Side-chain changes in a minibinder for a Lactobacillus head-tail adaptor protein

The surface we are looking at belongs to a head-tail adaptor protein from Lactobacillus. The patch covered by the binder took in a loop near the amino terminus, strands bearing a tryptophan and lysines, a helical stretch with a methionine, and a loop where arginine, phenylalanine and aspartate sat in a row.

Here is the target, which may be one domain of the protein: MILNLMKTKIQVMKNKTVKNKEDGTYEDKLVLIKELWCDVTRSTLKEYRENSGLEEGKDNTIFLVNYMDSRDITSDMFIRFNGNDYNIKNIQRDYERFDSTRITGRLVEK

And here is the starting minibinder, 81 residues long: SDEDLTIDELLVKSQEVFEKYIASDGREKLKFAKQYMKLLKILMRKARKDEEPYDRAKSNFNSTLEWYDQYEARVIAAENQ

Predicted complex (target, then binder):
């Protein structure tokens, strides 16, 4: 078993309207804002309800990031991890200790 | 000595110290954060600069150092109350 701190690299993405060079139309694309090292865990249904108060019924992914790296991350952004995009459902910032931030992500299907 | 540890051993030890840093408060938290940063500096010296252990250690060191300066100031201010 390998236990490494902040061992997973993720991409923070934001939807932006860009011009399609081929036909001159505008389309929405996810563009990279920055990359971060984080710790990734899976939230169980019970842990999800106890920690966030969000919708029941789904396993979610928890991204633990350094607080200082996450100050510009907002809920309208997405996390790209392991080839998948995740909606940001909750950002739990520790304003007393400001050491880390817990970001709850839900997989974007389709 | 920590300088004698391999990169793999340093990764394990830095994880252990990080967990103590996150779980603690006040001066104890500052102590563990400093230990954590020392281990990350050793990792940066031993690891190749084009490899994952270096990039990760550098990123986490910089983030923790910025945090340390702000947290230490708050601890000192609280002690002077």
């Amino acid at each position: 078993m390998i236990l490494n701190l902040m061992k997973t690299k993720i991409q923070v993405m934001k939807n932006k309207t860009v011009k399609n060079k081929e036909d001159g139309t505008y389309e929405d694309k996810l563009v990279l804002i920055k990359e971060l090292w984080c710790d990734v865990t899976r939230s169980t249904l019970k842990e999800y309800r106890e920690n966030s108060g969000l919708e029941e019924g789904k396993d979610n992914t928890i991204f633990l990031v350094n607080y200082m790296d996450s100050r510009d991350i907002t809920s309208d952004m997405f996390i790209r991890f392991n080839g998948n995009d995740y909606n940001i459902k909750n950002i739990q910032r520790d304003y007393e200790r400001f050491d880390s931030t817990r970001i709850t992500g839900r997989l974007v299907e389709k | 000595s920590d300088e004698d540890l391999t990169i793999d051993e340093l990764l394990v030890k830095s994880q252990e110290v990080f967990e103590k840093y996150i779980a603690s408060d006040g001066r104890e938290k500052l102590k563990f954060a400093k230990q954590y940063m020392k281990l990350l500096k050793i990792l940066m010296r031993k690891a190749r600069k084009d490899e994952e252990p270096y990039d990760r250690a550098k990123s986490n060191f910089n983030s923790t150092l910025e945090w340390y300066d702000q947290y230490e100031a708050r601890v000192i201010a609280a002690e002077n109350q």

All the structures and binding outcomes were estimated computationally, and none was measured.

At the start, the binder's helix 3 ran from target Trp37 past target Met68 to target Phe98. Helix 1 touched the amino-terminal loop, and helices 1 and 2 both reached target Asp99. Each mutant was built on the best design so far, which I will call the reference, and compared with it. Residues belong to the binder unless I assign them to the target.

The first mutant combined p.Asp55Pro and p.Glu66Trp, both in helix 3, and was computed to bind far more weakly. Asp55 had formed a salt bridge with target Lys9 and a hydrogen bond with target Trp37, while Glu66 had paired with target Arg71. The mutant could not be placed reliably, so its contacts were unknown. Proline tends to disrupt helices, but either change could have been responsible.

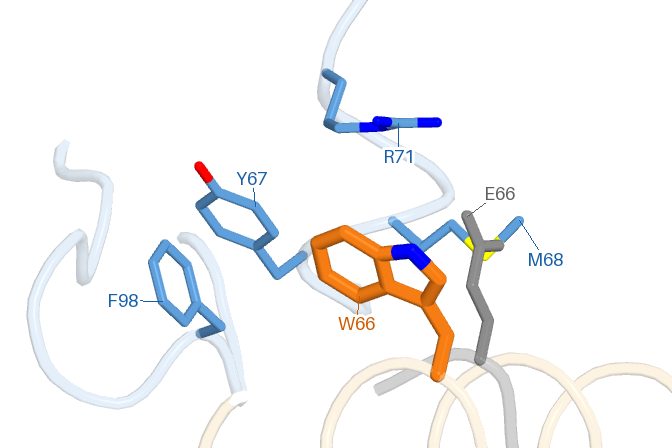
The p.Glu66Trp change near target Met68, Arg71 and Phe98, with the old side chain in gray, the new one in orange and target residues in blue. Only one of the repeated predictions is pictured each time, with dashes for its possible hydrogen bonds; only those that persist from model to model count as bonds in the text.

Together, p.Asp55Leu and p.Tyr71Phe were expected to lower affinity. Leucine could not supply the charge that had paired with target Lys9, and phenylalanine removed the hydroxyl from a helix 3 ring that had rested on target Phe98. Again no dependable binding geometry emerged, so I cannot separate their effects.

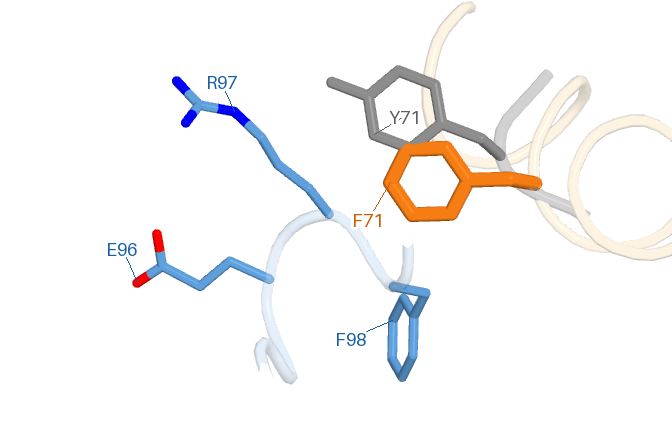
The p.Tyr71Phe change with target Glu96, Arg97 and Phe98.

The binder with p.Asn60Gln was a far stronger predicted hit than the reference. In the middle of helix 3, Asn60 had touched target Met6 and hydrogen-bonded to target Asn66. Glutamine, one methylene longer, kept that bond and lay against target Leu5 instead. Arg56 gained packing and a backbone hydrogen bond at the same leucine, while Gln15 let go of it and Phe18 left target Met6. The longer amide probably seated helix 3 better against this loop. This mutant became the reference.

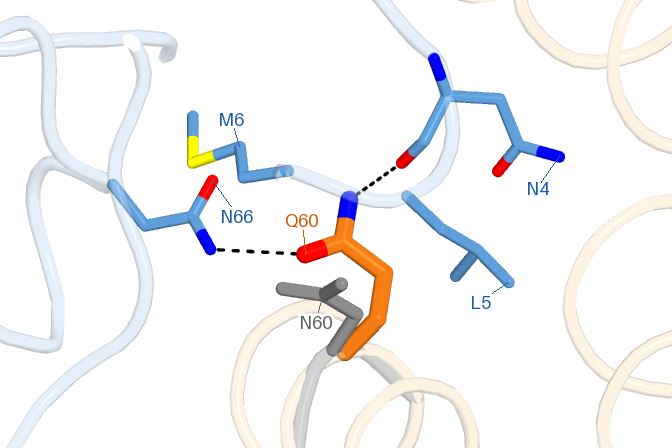
The p.Asn60Gln change among target Asn4, Leu5, Met6 and Asn66.

The p.Lys29Asp mutant lost a great deal of predicted affinity. Lys29, in helix 2, had formed a salt bridge with target Asp99, despite lying near the positive target Arg97. There was no trustworthy model of the new complex, but I would infer that reversing the charge turned attraction to that aspartate into repulsion.

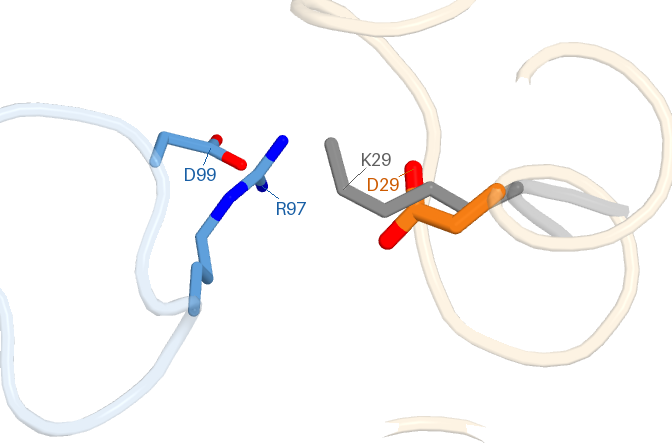
The p.Lys29Asp change laid onto the earlier design's pose, beside target Arg97 and Asp99.

For p.Glu19Tyr, the computation gave weaker binding. Neither residue made lasting contact with the target from this helix 1 position. Elsewhere, Gln15 and Phe18 shifted along the target's amino-terminal loop, Arg56 lost its bond to the backbone of target Leu5, and Gln60 lost its packing there. Any effect of the bulky ring seems to have been indirect.

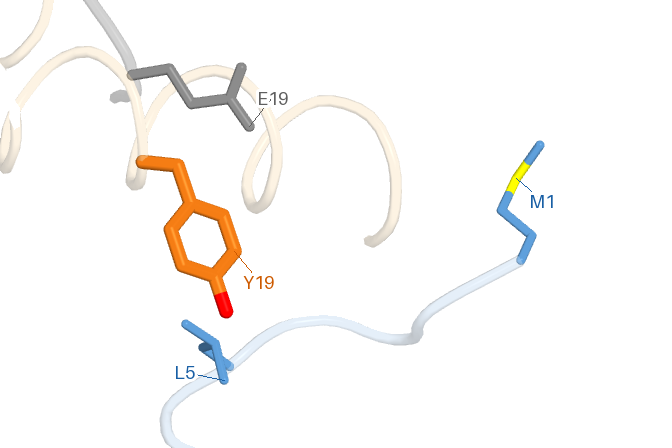
The p.Glu19Tyr change, shown with target Met1 and Leu5.

Introducing p.Leu11Ala and p.Glu52Gly was expected to reduce affinity. Leu11 in helix 1 had only grazed target Leu5, and alanine fell out of reach. Glu52 in helix 3 had leaned on target Trp37, which glycine scarcely met. Arg56 and Gln60 also stopped packing against target Leu5. Lost surface and glycine's poor helix propensity may both have contributed.

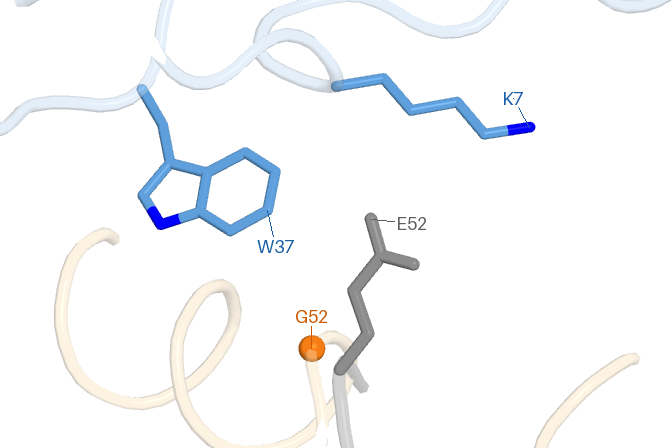
The p.Glu52Gly change beside target Lys7 and Trp37.

With p.Glu66Leu and p.Trp67Met, the binder was modelled as a weaker hit than the reference. Both new helix 3 residues still touched target Met68, and Met67 also reached target Phe98. What disappeared was polar: the salt bridge from Glu66 to target Arg71, and the hydrogen bonds from Trp67 to the backbone of target Arg97 and Phe98. Their combined loss was a plausible cause.

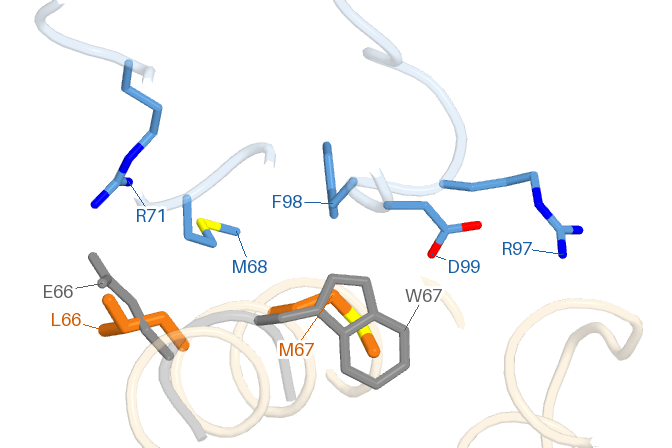
The p.Trp67Met and p.Glu66Leu changes with target Met68, Arg71, Arg97 and Phe98.

The mutant carrying p.Glu66Ser and p.Trp67Leu lost predicted affinity. Packing against target Met68 and Phe98 survived, but the same polar links vanished, and a new hydrogen bond from Ser63 to target Asn66 apparently did not compensate. Because both positions changed again, neither could be blamed alone.

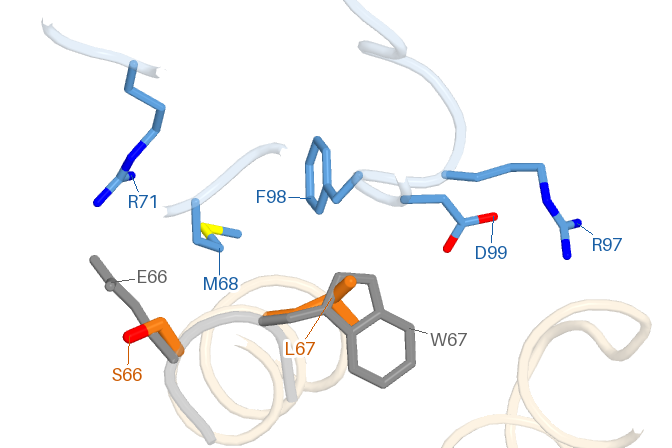
The p.Trp67Leu and p.Glu66Ser changes with target Met68, Arg71, Arg97 and Phe98.

For p.Ser14Gln with p.Ala23Val, both in helix 1, computed binding was weaker. Ser14 had brushed target Asn4, and glutamine found no steady partner. Valine, like alanine, hardly met target Arg97, yet the neighboring backbones of Ile22 and Ser24 lost their hydrogen bonds to that arginine. A branched residue may have distorted the helix end, although Arg56 also lost its bond to the backbone of target Leu5.

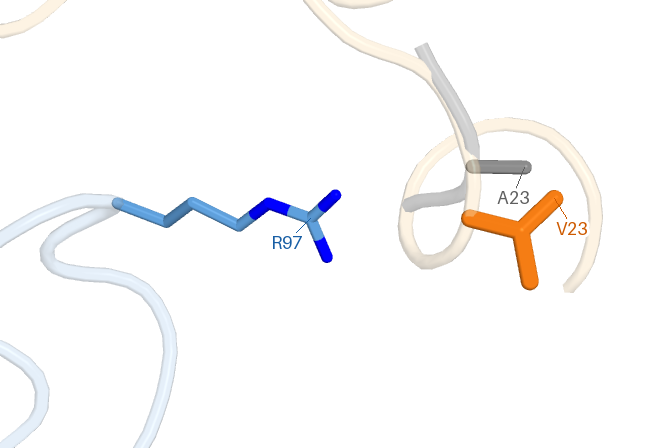
The p.Ala23Val change next to target Arg97.

The pair p.Tyr21Lys and p.Trp67Leu was expected to raise affinity. Tyr21 in helix 1 had made only glancing contact with target Asp99, whereas lysine formed a salt bridge with it. Leu67 gave up the tryptophan's hydrogen bonds but stayed against target Met68 and Phe98, and Tyr71 regained its packing on that phenylalanine. The new charge pair is an attractive explanation, since Leu67 had also appeared in a losing mutant, but neither change was tested alone. Both went into the new reference.

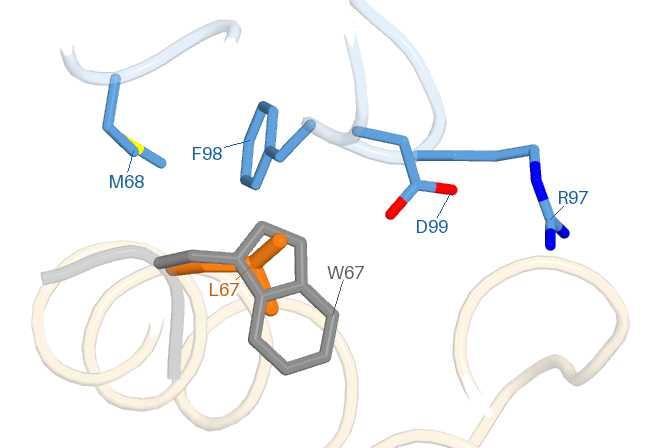
The p.Trp67Leu change among target Met68, Arg97, Phe98 and Asp99.

The binder with p.Asp8Glu and p.Ile22Lys, both in helix 1, was predicted to be comparable to the reference, which stayed in place. Position 8 had no regular target partner either way. Lys22, like isoleucine, lay against target Asp99 and bonded to target Arg97 through its own backbone, an interaction that needs no particular side chain.

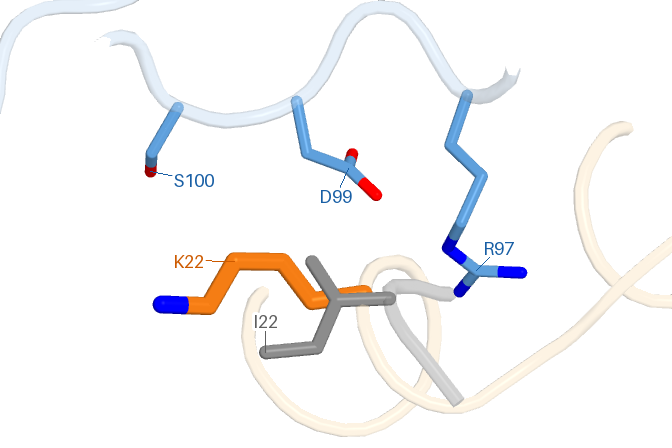
The p.Ile22Lys change near target Arg97, Asp99 and Ser100.

The p.Asp55Met and p.Ala57Val mutant kept its modelled affinity and was not carried forward. Methionine gave up the salt bridge to target Lys9 and nearly all contact with target Trp37. Meanwhile, valine rested on target Leu5, which alanine had only skimmed, and Tyr36 in helix 2 gained a hydrogen bond to target Asn4. Gains and losses may have cancelled.

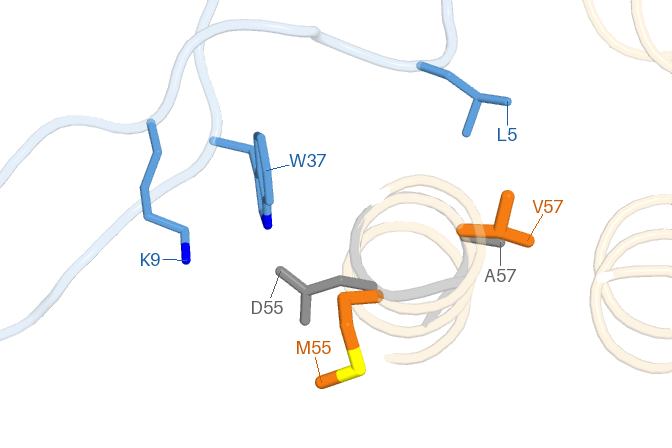
The p.Asp55Met and p.Ala57Val changes with target Leu5, Lys9 and Trp37.

For p.Leu67Val, the calculation returned weaker binding. Valine still touched target Met68 and Phe98, but the backbones of Ile22 and Ser24 released target Arg97, and Asp55 lost its salt bridge to target Lys9. Lys29 and Tyr71 now pressed against that arginine. Perhaps the shorter, beta-branched side chain altered how the binder sat.

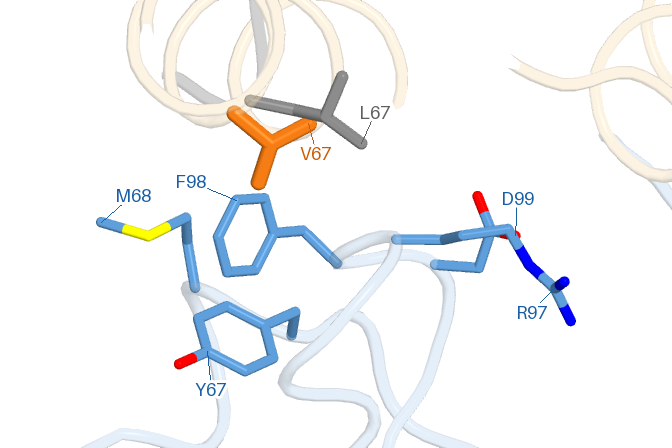
The p.Leu67Val change among target Met68, Arg97 and Phe98.

Making p.Pro53Leu and p.Gln70Phe in helix 3 was expected to increase affinity. Pro53 had lacked a steady partner, and leucine just reached target Leu5. Phe70 covered target Met68 and Phe98 as glutamine had, but with a nonpolar ring. Hydrogen bonds appeared from the Ala23 backbone to target Arg97 and from Tyr36 to target Asn4, while Arg74 lost those to the backbone of target Tyr95 and Glu96. A better hydrophobic match, a more regular helix, or both could explain the result. This mutant became the reference.

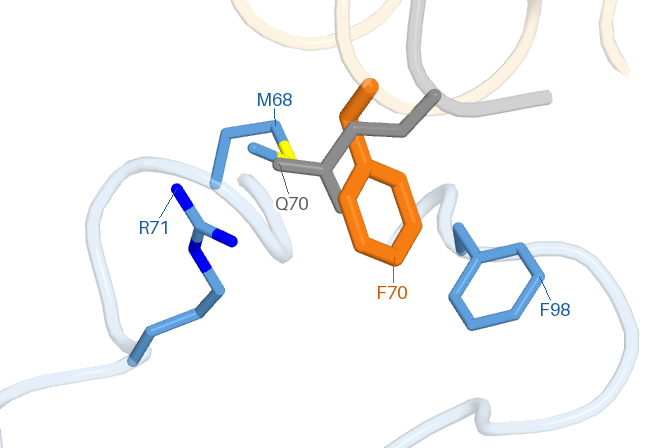
The p.Gln70Phe change beside target Met68, Arg71 and Phe98.

With p.Asp25Ser and p.Glu66Ala, the binder was a comparable predicted hit, and the reference stood. Position 25, in the loop after helix 1, remained at the fringe of target Arg97. Ala66 still touched target Met68 but lost the salt bridge to target Arg71, against which Phe70 now packed. That bridge therefore seemed dispensable, at least in this setting.

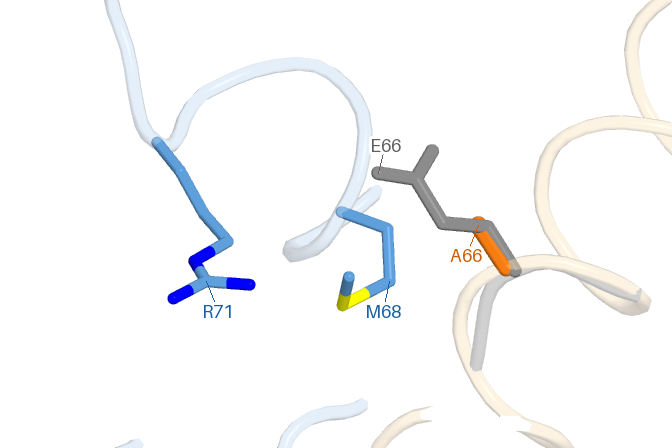
The p.Glu66Ala change with target Met68 and Arg71.

The p.Arg74Lys mutant retained its predicted affinity and was not adopted. Late in helix 3, either long, positive side chain lay against target Phe98, which suggests that they did the same job. The Ala23 backbone lost its bond to target Arg97, and Gln15 gained packing on target Asn4, with no evident net effect.

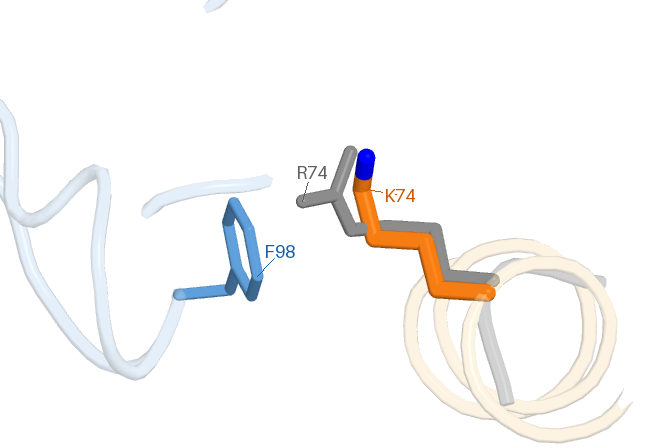
The p.Arg74Lys change next to target Phe98.

For p.Asp55Tyr with p.Arg56Tyr, computed binding was far weaker. Tyr55 lost the links to target Lys9 and Trp37, keeping only a faint touch on the tryptophan. Tyr56 spread over target Leu5, Met6, Lys7 and Trp37, but lacked the arginine's hydrogen bonds to the backbone of target Leu5 and Met6. Gln15, Phe18 and Tyr36 also lost contacts with target Asn4. Aromatic bulk was apparently a poor substitute for this polar network.

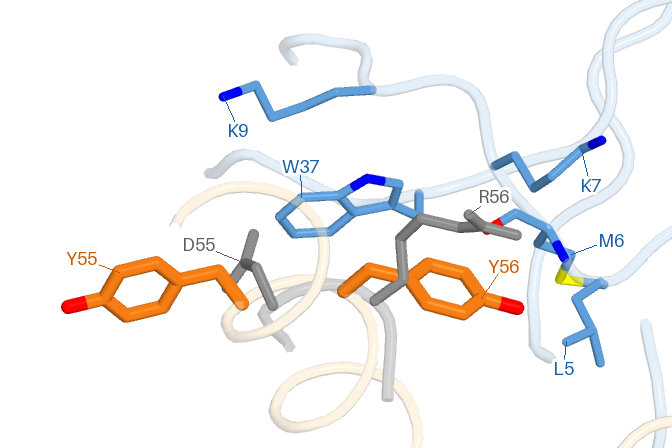
The p.Arg56Tyr and p.Asp55Tyr changes with target Leu5, Met6, Lys7, Lys9 and Trp37.

The change p.Gln15His was expected to leave affinity intact, and the reference was kept. Gln15 in helix 1 had hydrogen-bonded to the backbone and side chain of target Asn4, which histidine only grazed, and Phe18 slid from target Ile2 to target Leu3. Those hydrogen bonds seem to have added little.

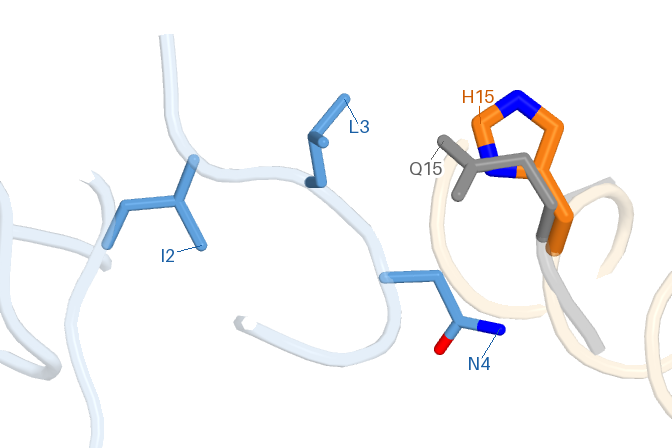
The p.Gln15His change near target Ile2, Leu3 and Asn4.

The best design overall thus carried p.Tyr21Lys, p.Pro53Leu, p.Asn60Gln, p.Trp67Leu and p.Gln70Phe. It had a confidently modelled interface and was predicted to bind far better than the start.

Here is its sequence: SDEDLTIDELLVKSQEVFEKKIASDGREKLKFAKQYMKLLKILMRKARKDEELYDRAKSQFNSTLELYDFYEARVIAAENQ

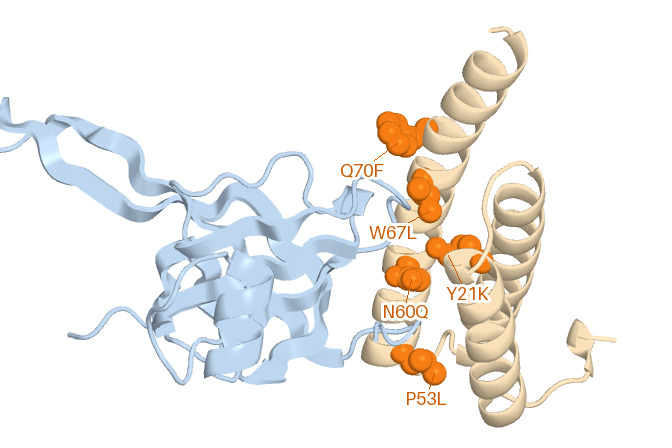
The whole final complex, with the target in pale blue, the binder in pale orange and the side chains that differ from the start as orange spheres.

So what does this target want from a binder? Along its amino-terminal loop, the predictions favored long polar side chains that could bond to backbone. Gln60, the only change shown to help on its own, linked the backbone of target Asn4 with target Asn66 while resting on target Leu5. Arg56 held the backbone of target Leu5 and Met6, and joined Glu52 and Asp55 around target Trp37.

At target Asp99, the predictions favored positive charge, supplied by Lys29 and Lys21, with the backbone of residues 22 to 24 positioned to meet target Arg97. Over target Met68 and Phe98, they favored a hydrophobic face of Leu67, Phe70 and Tyr71. Remember, though, that Lys21 arrived with Leu67, and Phe70 with Leu53, so their separate shares remained unknown.

The models tolerated histidine at 15, lysine at 22 or 74 and, alongside other changes, loss of the salt bridge at 55 or 66. They argued against aspartate at 29, valine at 67 and tyrosine at 19, each tested alone. On the less direct evidence of paired changes, they also disfavored introducing proline or glycine into helix 3, putting valine at 23, and replacing the charged residues at 55 and 56 with aromatic rings.